The site on this target, a ZSWIM1/3 RNaseH-like domain-containing protein from Phytophthora fragariae, mixes greasy side chains on helices and strands with charged and polar neighbours. A binder must cover the nonpolar surface without stranding polar groups away from water. The structures and outcomes below are computed predictions for the interface, not measurements.

Target sequence: MVVNFNLESPLNVSSVHENAHGETGVISFSSGHMRAMLDRFPEVIQMDCTHQTNQYNYQLLTMVAMDQYGNGQPVQYSLIETNSDWHMAKCMDHFKRANEHWRFVRIVIVDKDMREIDIIRKKFPEARVLLCHFHVIKWLHETIRKSKKYGVYEEDNA

The starting design is a 93-residue helical minibinder: NRFLSEARDLLAMTRVMVYLGKKGDFDDPKAQEIAEQFAERFQDDLPELYRLVREAIDNEGDPEEYAKAAKELRRFMNRFVDRVDRFLDRALQ

Backbone model:
């Protein structure tokens, strides 16, 4: 599957990390289209993790960018054997490998049930990590007020 | 570039607000209502904000073209921010 995915397009990227027993711990996929979507819309990433029933009980982590219309666009899928700091870190490492401009990520939105939030903060130190709650509204309000106070939007801001 | 950094932040926050307003995935019913109203009112501004931000970023290496792009973006942002500020003031009373 990973080899065939990469052969279908030279812009596709897949990554794998094995656990301590030599089994697949994390495997990630990002198509050429998905990588182009992140290139275009790098500022916001939502992470969503769902339980997948399979032989190895893997979970699916989906990373989603937001386009110019506010619609979600998948930019990476990862299958993880279990959810831990190590597994989350490898998903983030796979994302950075697939997307050279990952540093332009400004906001990461995670599920309120995400327990690995500290590792996400470490992997995206310049980004604000939000738990899909009131903080977005508060942050927008505070930012606008600060920007108006310092005249950032005035024409002579040189 | 401080101005472009502020513009990228405004774009990001606007995207989040529109996305969450459309998705409805807020824990707080008041926050959900605010995001839904924000999306309804401002979602049509998002493509233009995106275009203006990208145009300024793409021309940052050309001083003459950057000045033109930045002037247009700043004018848009002044009007947009005033509208958002008034919206949030009413919504957060």
């Amino acid at each position: 599957m990973v080899v065939n995915f990469n052969l279908e397009s030279p812009l596709n990227v897949s990554s794998v990390h094995e656990n301590a027993h030599g089994e697949t711990g994390v495997i990630s996929f990002s198509s050429g289209h998905m990588r182009a979507m992140l290139d275009r819309f790098p500022e916001v990433i939502q992470m969503d993790c769902t339980h997948q029933t399979n032989q190895y009980n893997y979970q699916l982590l989906t990373m989603v960018a937001m386009d110019q219309y506010g619609n979600g666009q998948p930019v990476q899928y990862s299958l993880i054997e279990t959810n831990s700091d190590w597994h989350m870190a490898k998903c983030m490492d796979h994302f950075k490998r697939a997307n050279e401009h990952w540093r332009f990520v400004r906001i990461v939105i995670v599920d309120k049930d995400m327990r690995e939030i500290d590792i996400i903060r470490k992997k995206f130190p310049e980004a604000r990590v939000l738990l899909c709650h009131f903080h977005v509204i508060k942050w927008l309000h505070e930012t606008i007020r600060k920007s108006k106070k310092y005249g950032v939007y005035e024409e002579d801001n040189a | 570039n401080r101005f472009l950094s502020e513009a990228r932040d405004l774009l990001a926050m606007t995207r989040v607000m529109v996305y969450l307003g459309k998705k409805g995935d807020f824990d707080d019913p008041k926050a959900q209502e605010i995001a839904e109203q924000f999306a309804e009112r401002f979602q049509d501004d998002l493509p233009e904000l995106y275009r203006l931000v990208r145009e300024a970023i793409d021309n940052e290496g050309d001083p003459e073209e950057y000045a033109k792009a930045a002037k247009e973006l700043r004018r848009f942002m002044n009007r947009f921010v005033d509208r958002v500020d008034r919206f949030l003031d009413r919504a957060l009373q």

Each variant makes one edit to the running best, initially this design. Edited residues belong to the binder, and the residues they contact belong to the target.

## Position 13

What does M13K do to a first-helix methionine that rests against the target's Trp139, Leu140 and Thr143? Computed binding goes down, and the starting design stays. The variant cannot be placed reliably, so its contacts are unknown. Lysine probably brings a charge into a largely nonpolar patch with nothing to offset it.

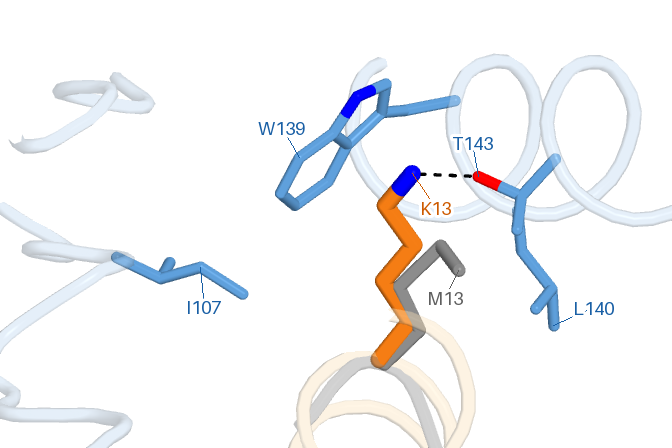
M13K beside target Ile107, Trp139, Leu140 and Thr143, with the old side chain gray, the new one orange and target residues blue. Throughout, dashed lines are the polar contacts of just the one model drawn; the text counts only contacts that most of the models share.

## Position 20

Leu20 only grazes the target's Val136, so what follows from L20Q? The variant is predicted to bind more tightly and becomes the running best. Gln20 lies against His133 and hydrogen-bonds to it, plausibly giving an underused position a polar partner. Other changes cloud the explanation: the binder's N-terminal end gains contacts with target Tyr153, while binder Tyr19 loses a hydrogen bond.

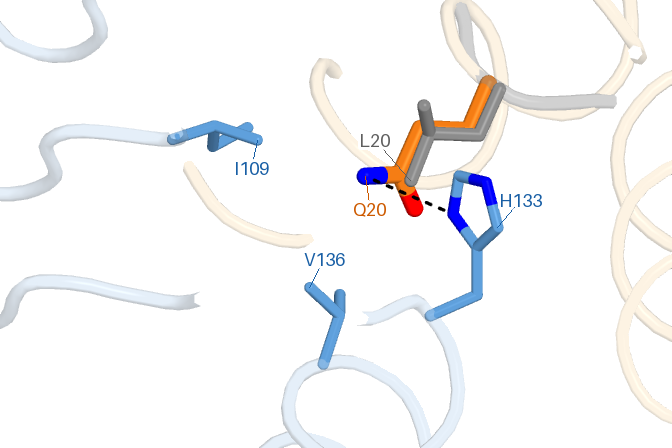
L20Q with target Ile109, His133 and Val136.

## Position 15

Arg15 forms a salt bridge with the target's Glu43, packs against Met66 and hydrogen-bonds to its backbone. How does R15L fare? Computed binding goes up sharply, and this variant, which retains L20Q, becomes the running best.

Leu15 packs against Val44 and Met66. Binder Leu11 now reaches Glu43 and binder Val16 meets Ile107, although the N-terminal contacts with Tyr153 disappear. Leucine likely suits these nonpolar strand residues better than arginine, whose polar bonds may not repay the cost of shedding water.

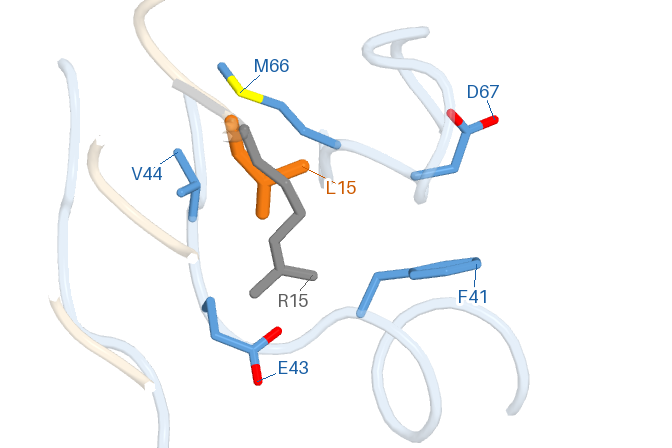
R15L with target Phe41, Glu43, Val44, Met66 and Asp67.

## Position 50

On the second helix, Tyr50 hydrogen-bonds to the backbone of target Arg40 and touches Phe41 and Gln68. Does Y50H matter? The predicted effect is neutral, and the edit is not kept. Histidine makes the same contacts, suggesting that either polar ring can do the job.

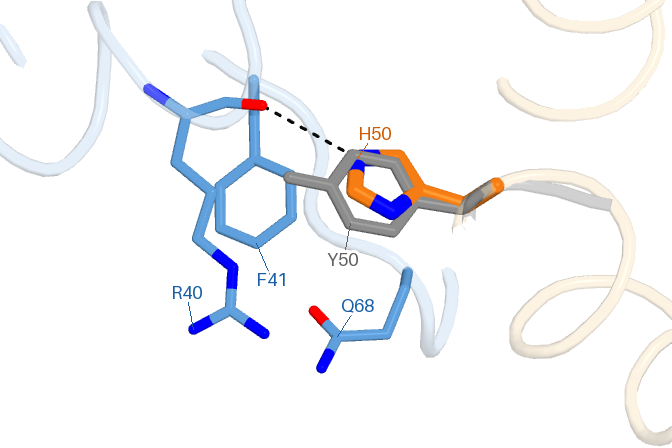
Y50H with target Arg40, Phe41 and Gln68.

## Position 19

What happens with Y19E, where the tyrosine lies across the target's Gln46, Met66, Asn71 and Gly72? The variant is expected to be a much weaker binder and is dropped. Glu19 touches Met66 and Gly70 and hydrogen-bonds to His133. That bond apparently cannot replace a broad aromatic face, and partly burying a carboxylate may add to the cost.

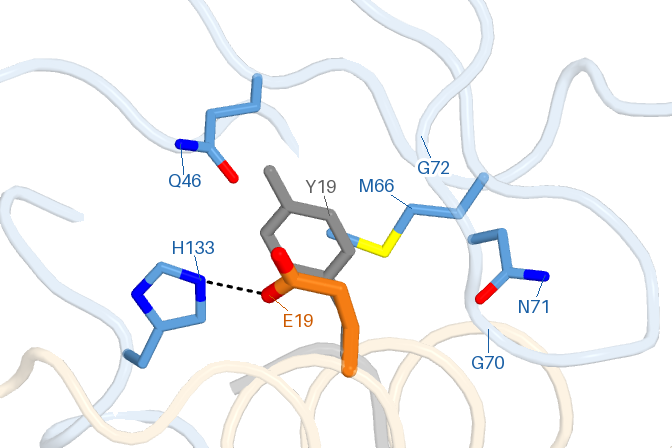
Y19E with target Gln46, Met66, Gly70, Asn71, Gly72 and His133.

## Position 35

Ala35 has no consistent contact with the target. What does A35F bring? Computed binding hardly moves, so alanine stays. The new ring reaches His133, Val136 and Ile137, but binder Gln20 loses its hydrogen bond to His133, so gains and losses may cancel.

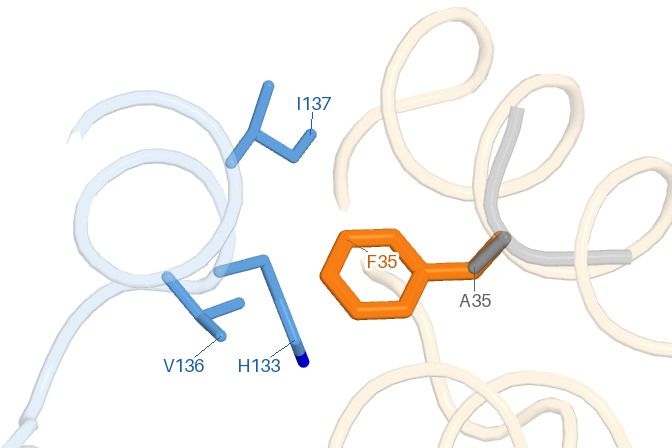
A35F with target His133, Val136 and Ile137.

## Position 74

Arg74, on the third helix, hydrogen-bonds to the backbone of target Val152 and touches Tyr153 and Glu155. How does R74I compare? It is predicted to bind about as tightly and is set aside. Isoleucine packs along Tyr153, Glu154 and Glu155 without the hydrogen bond, which therefore seems dispensable.

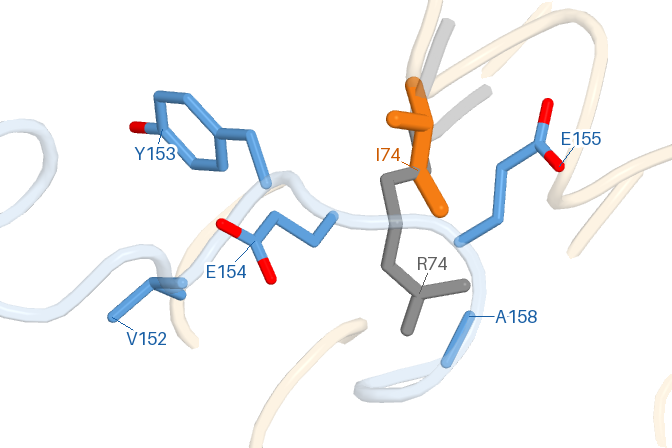
R74I with target Val152, Tyr153, Glu154, Glu155 and Ala158.

## Position 23

Does K23Q register, when Lys23 just brushes the target's Gln46? Predicted binding is essentially unchanged, and lysine remains. Gln23 finds no lasting partner, so probably little is at stake here.

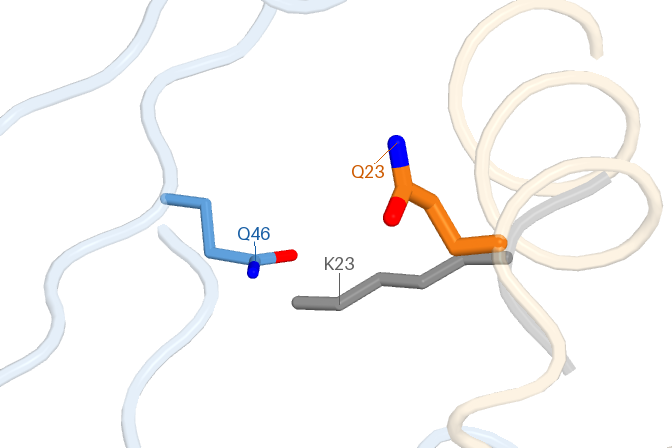
K23Q with target Gln46.

## Position 54

Arg54 makes glancing contact with the target's Asp39 and Arg40. What comes of R54K? Computed binding stays level, and the running best stands. Lys54 forms a salt bridge with Glu43, while binder Gln20 loses its hydrogen bond. The new ion pair may add little because water competes for both charges.

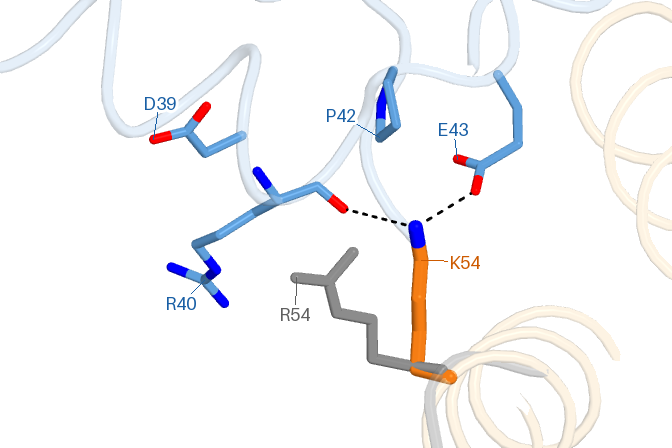
R54K with target Asp39, Arg40, Pro42 and Glu43.

## Position 71

What about K71N, at a lysine that skims the target's Glu155? The variant is expected to be neither a stronger nor a weaker binder and is not adopted. Asn71 of the binder touches target Asn157 just as lightly, suggesting a peripheral position.

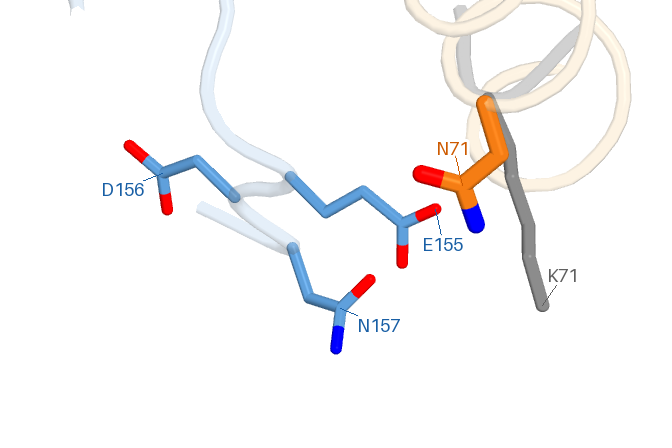
K71N with target Glu155, Asp156 and Asn157.

## Position 89

Asp89 forms a salt bridge with the target's Arg145. Where does D89S leave the design? The predicted effect is negligible, and aspartate stays. Serine loses the bridge and only grazes His141, implying that this ion pair contributes little overall.

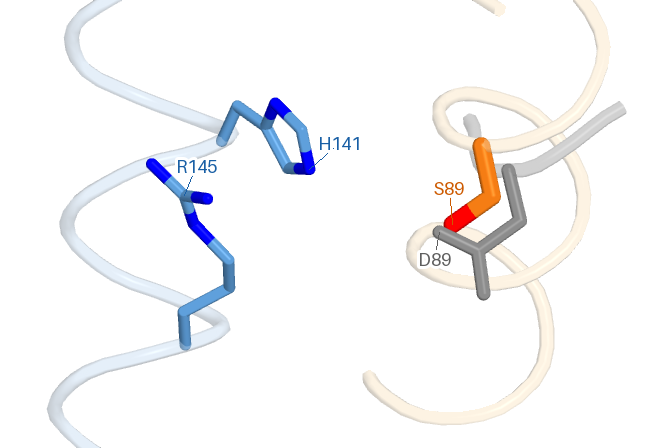
D89S with target His141 and Arg145.

## Position 16

Val16 sits among the target's Val44, Ile107, Ile109 and Val136. How is V16Y received? Computed binding is much the same, so valine is retained. Tyrosine keeps Ile109 and Val136 but exchanges the other two for Met66, and binder Gln20 loses its hydrogen bond. The ring seems to redistribute the packing without improving it.

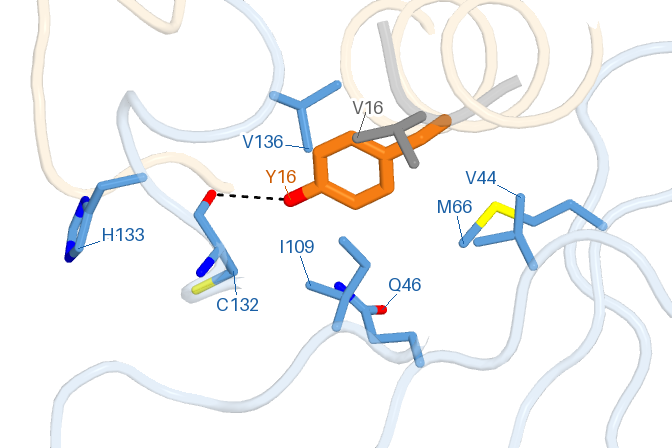
V16Y with target Val44, Gln46, Met66, Ile109, Cys132, His133 and Val136.

## Position 12

Ala12 nestles against the target's Arg106 and Ile107. What does A12E do? The variant is predicted to bind more weakly and is discarded. Glu12 keeps both contacts, adds Val44 and forms a salt bridge with Arg106. However, binder Leu11, Leu15 and Val16 lose contact with Glu43, Met66 and Ile107, respectively. The larger, charged side chain probably disturbs the helix's close fit.

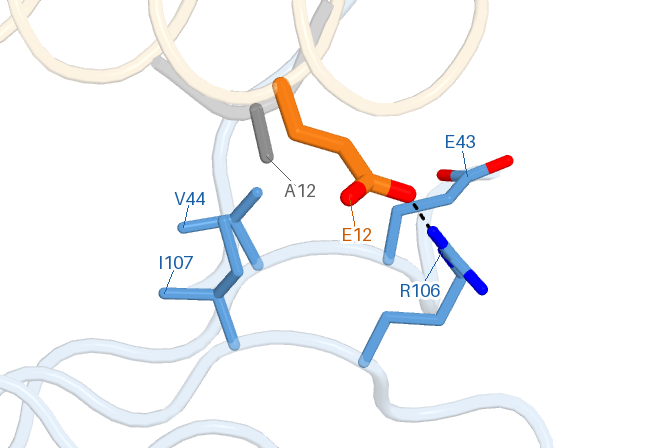
A12E with target Glu43, Val44, Arg106 and Ile107.

## Position 6, asparagine

Glu6 lightly touches the target's Ser147, Val152 and Tyr153. Does E6N make a difference? Computed binding holds steady, and the edit is left behind. Asn6 packs against Val152 and Tyr153 and hydrogen-bonds to the Val152 backbone. Binder Arg74 and Asn78 meanwhile lose their hold on Tyr153, so one part of the binder may simply replace another.

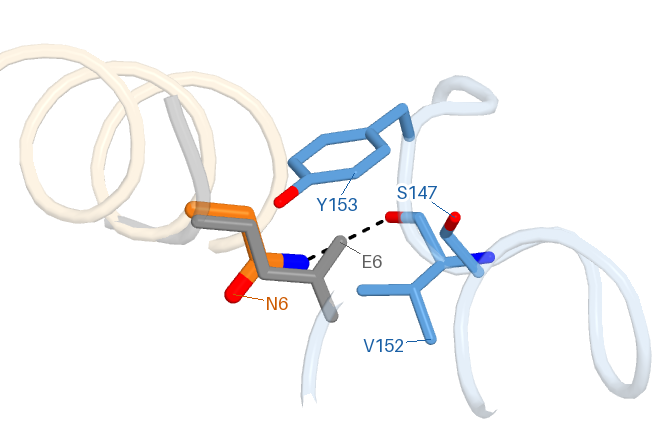
E6N with target Ser147, Val152 and Tyr153.

## Position 6, valine

How does E6V fare in place of the same loosely engaged glutamate? Again the predicted effect is neutral, and Glu6 stays. Valine packs against the target's Ser147 and Tyr150, while binder Asn78 loses contacts with Tyr153 and Glu154. With charged, polar and nonpolar residues performing alike, this position appears permissive.

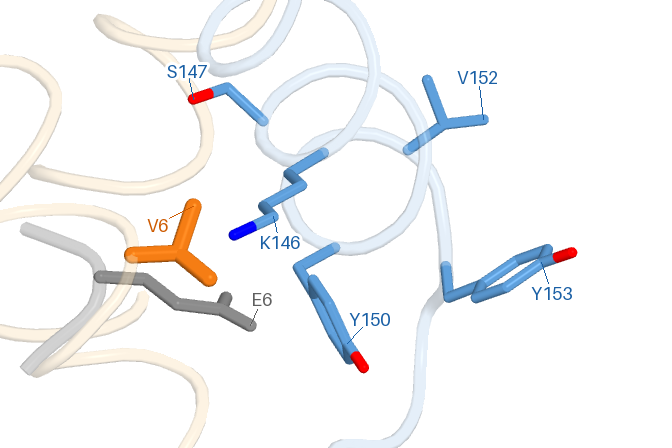
E6V with target Lys146, Ser147, Tyr150, Val152 and Tyr153.

## The resulting design

The overall best carries L20Q and R15L. Its interface is modelled with confidence, and it is predicted to bind far more tightly than the starting design.

Final sequence: NRFLSEARDLLAMTLVMVYQGKKGDFDDPKAQEIAEQFAERFQDDLPELYRLVREAIDNEGDPEEYAKAAKELRRFMNRFVDRVDRFLDRALQ

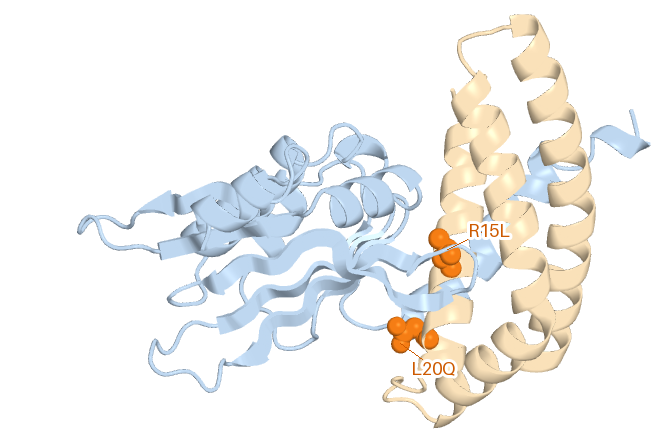
The whole final complex, with the target pale blue, the binder pale orange and side chains that differ from the start as orange spheres.

## What this target wants

The predictions favor a largely nonpolar face on the binder's first helix: small Ala12 against target Ile107, uncharged Met13 against Trp139 and Leu140, Leu15 against Val44 and Met66, and aromatic Tyr19 across Gln46 and Met66. Binder position 16 accepts valine or tyrosine. At position 20, glutamine beside target His133 is preferred to leucine, though its hydrogen bond vanishes in several variants without a net predicted penalty.

Binder Phe38, Val81, Val84 and Leu88 also cover the target helix bearing Leu140 and Ile144, but their preferences are untested. Binder positions 6, 23, 35, 50, 54, 71, 74 and 89 tolerate the edits tried without gaining from them.

Above all, the predictions favor avoiding the charged side chains seen at binder positions 12, 13, 15 and 19. Even when one finds a salt bridge or hydrogen bond, the uncharged alternative is expected to bind more tightly.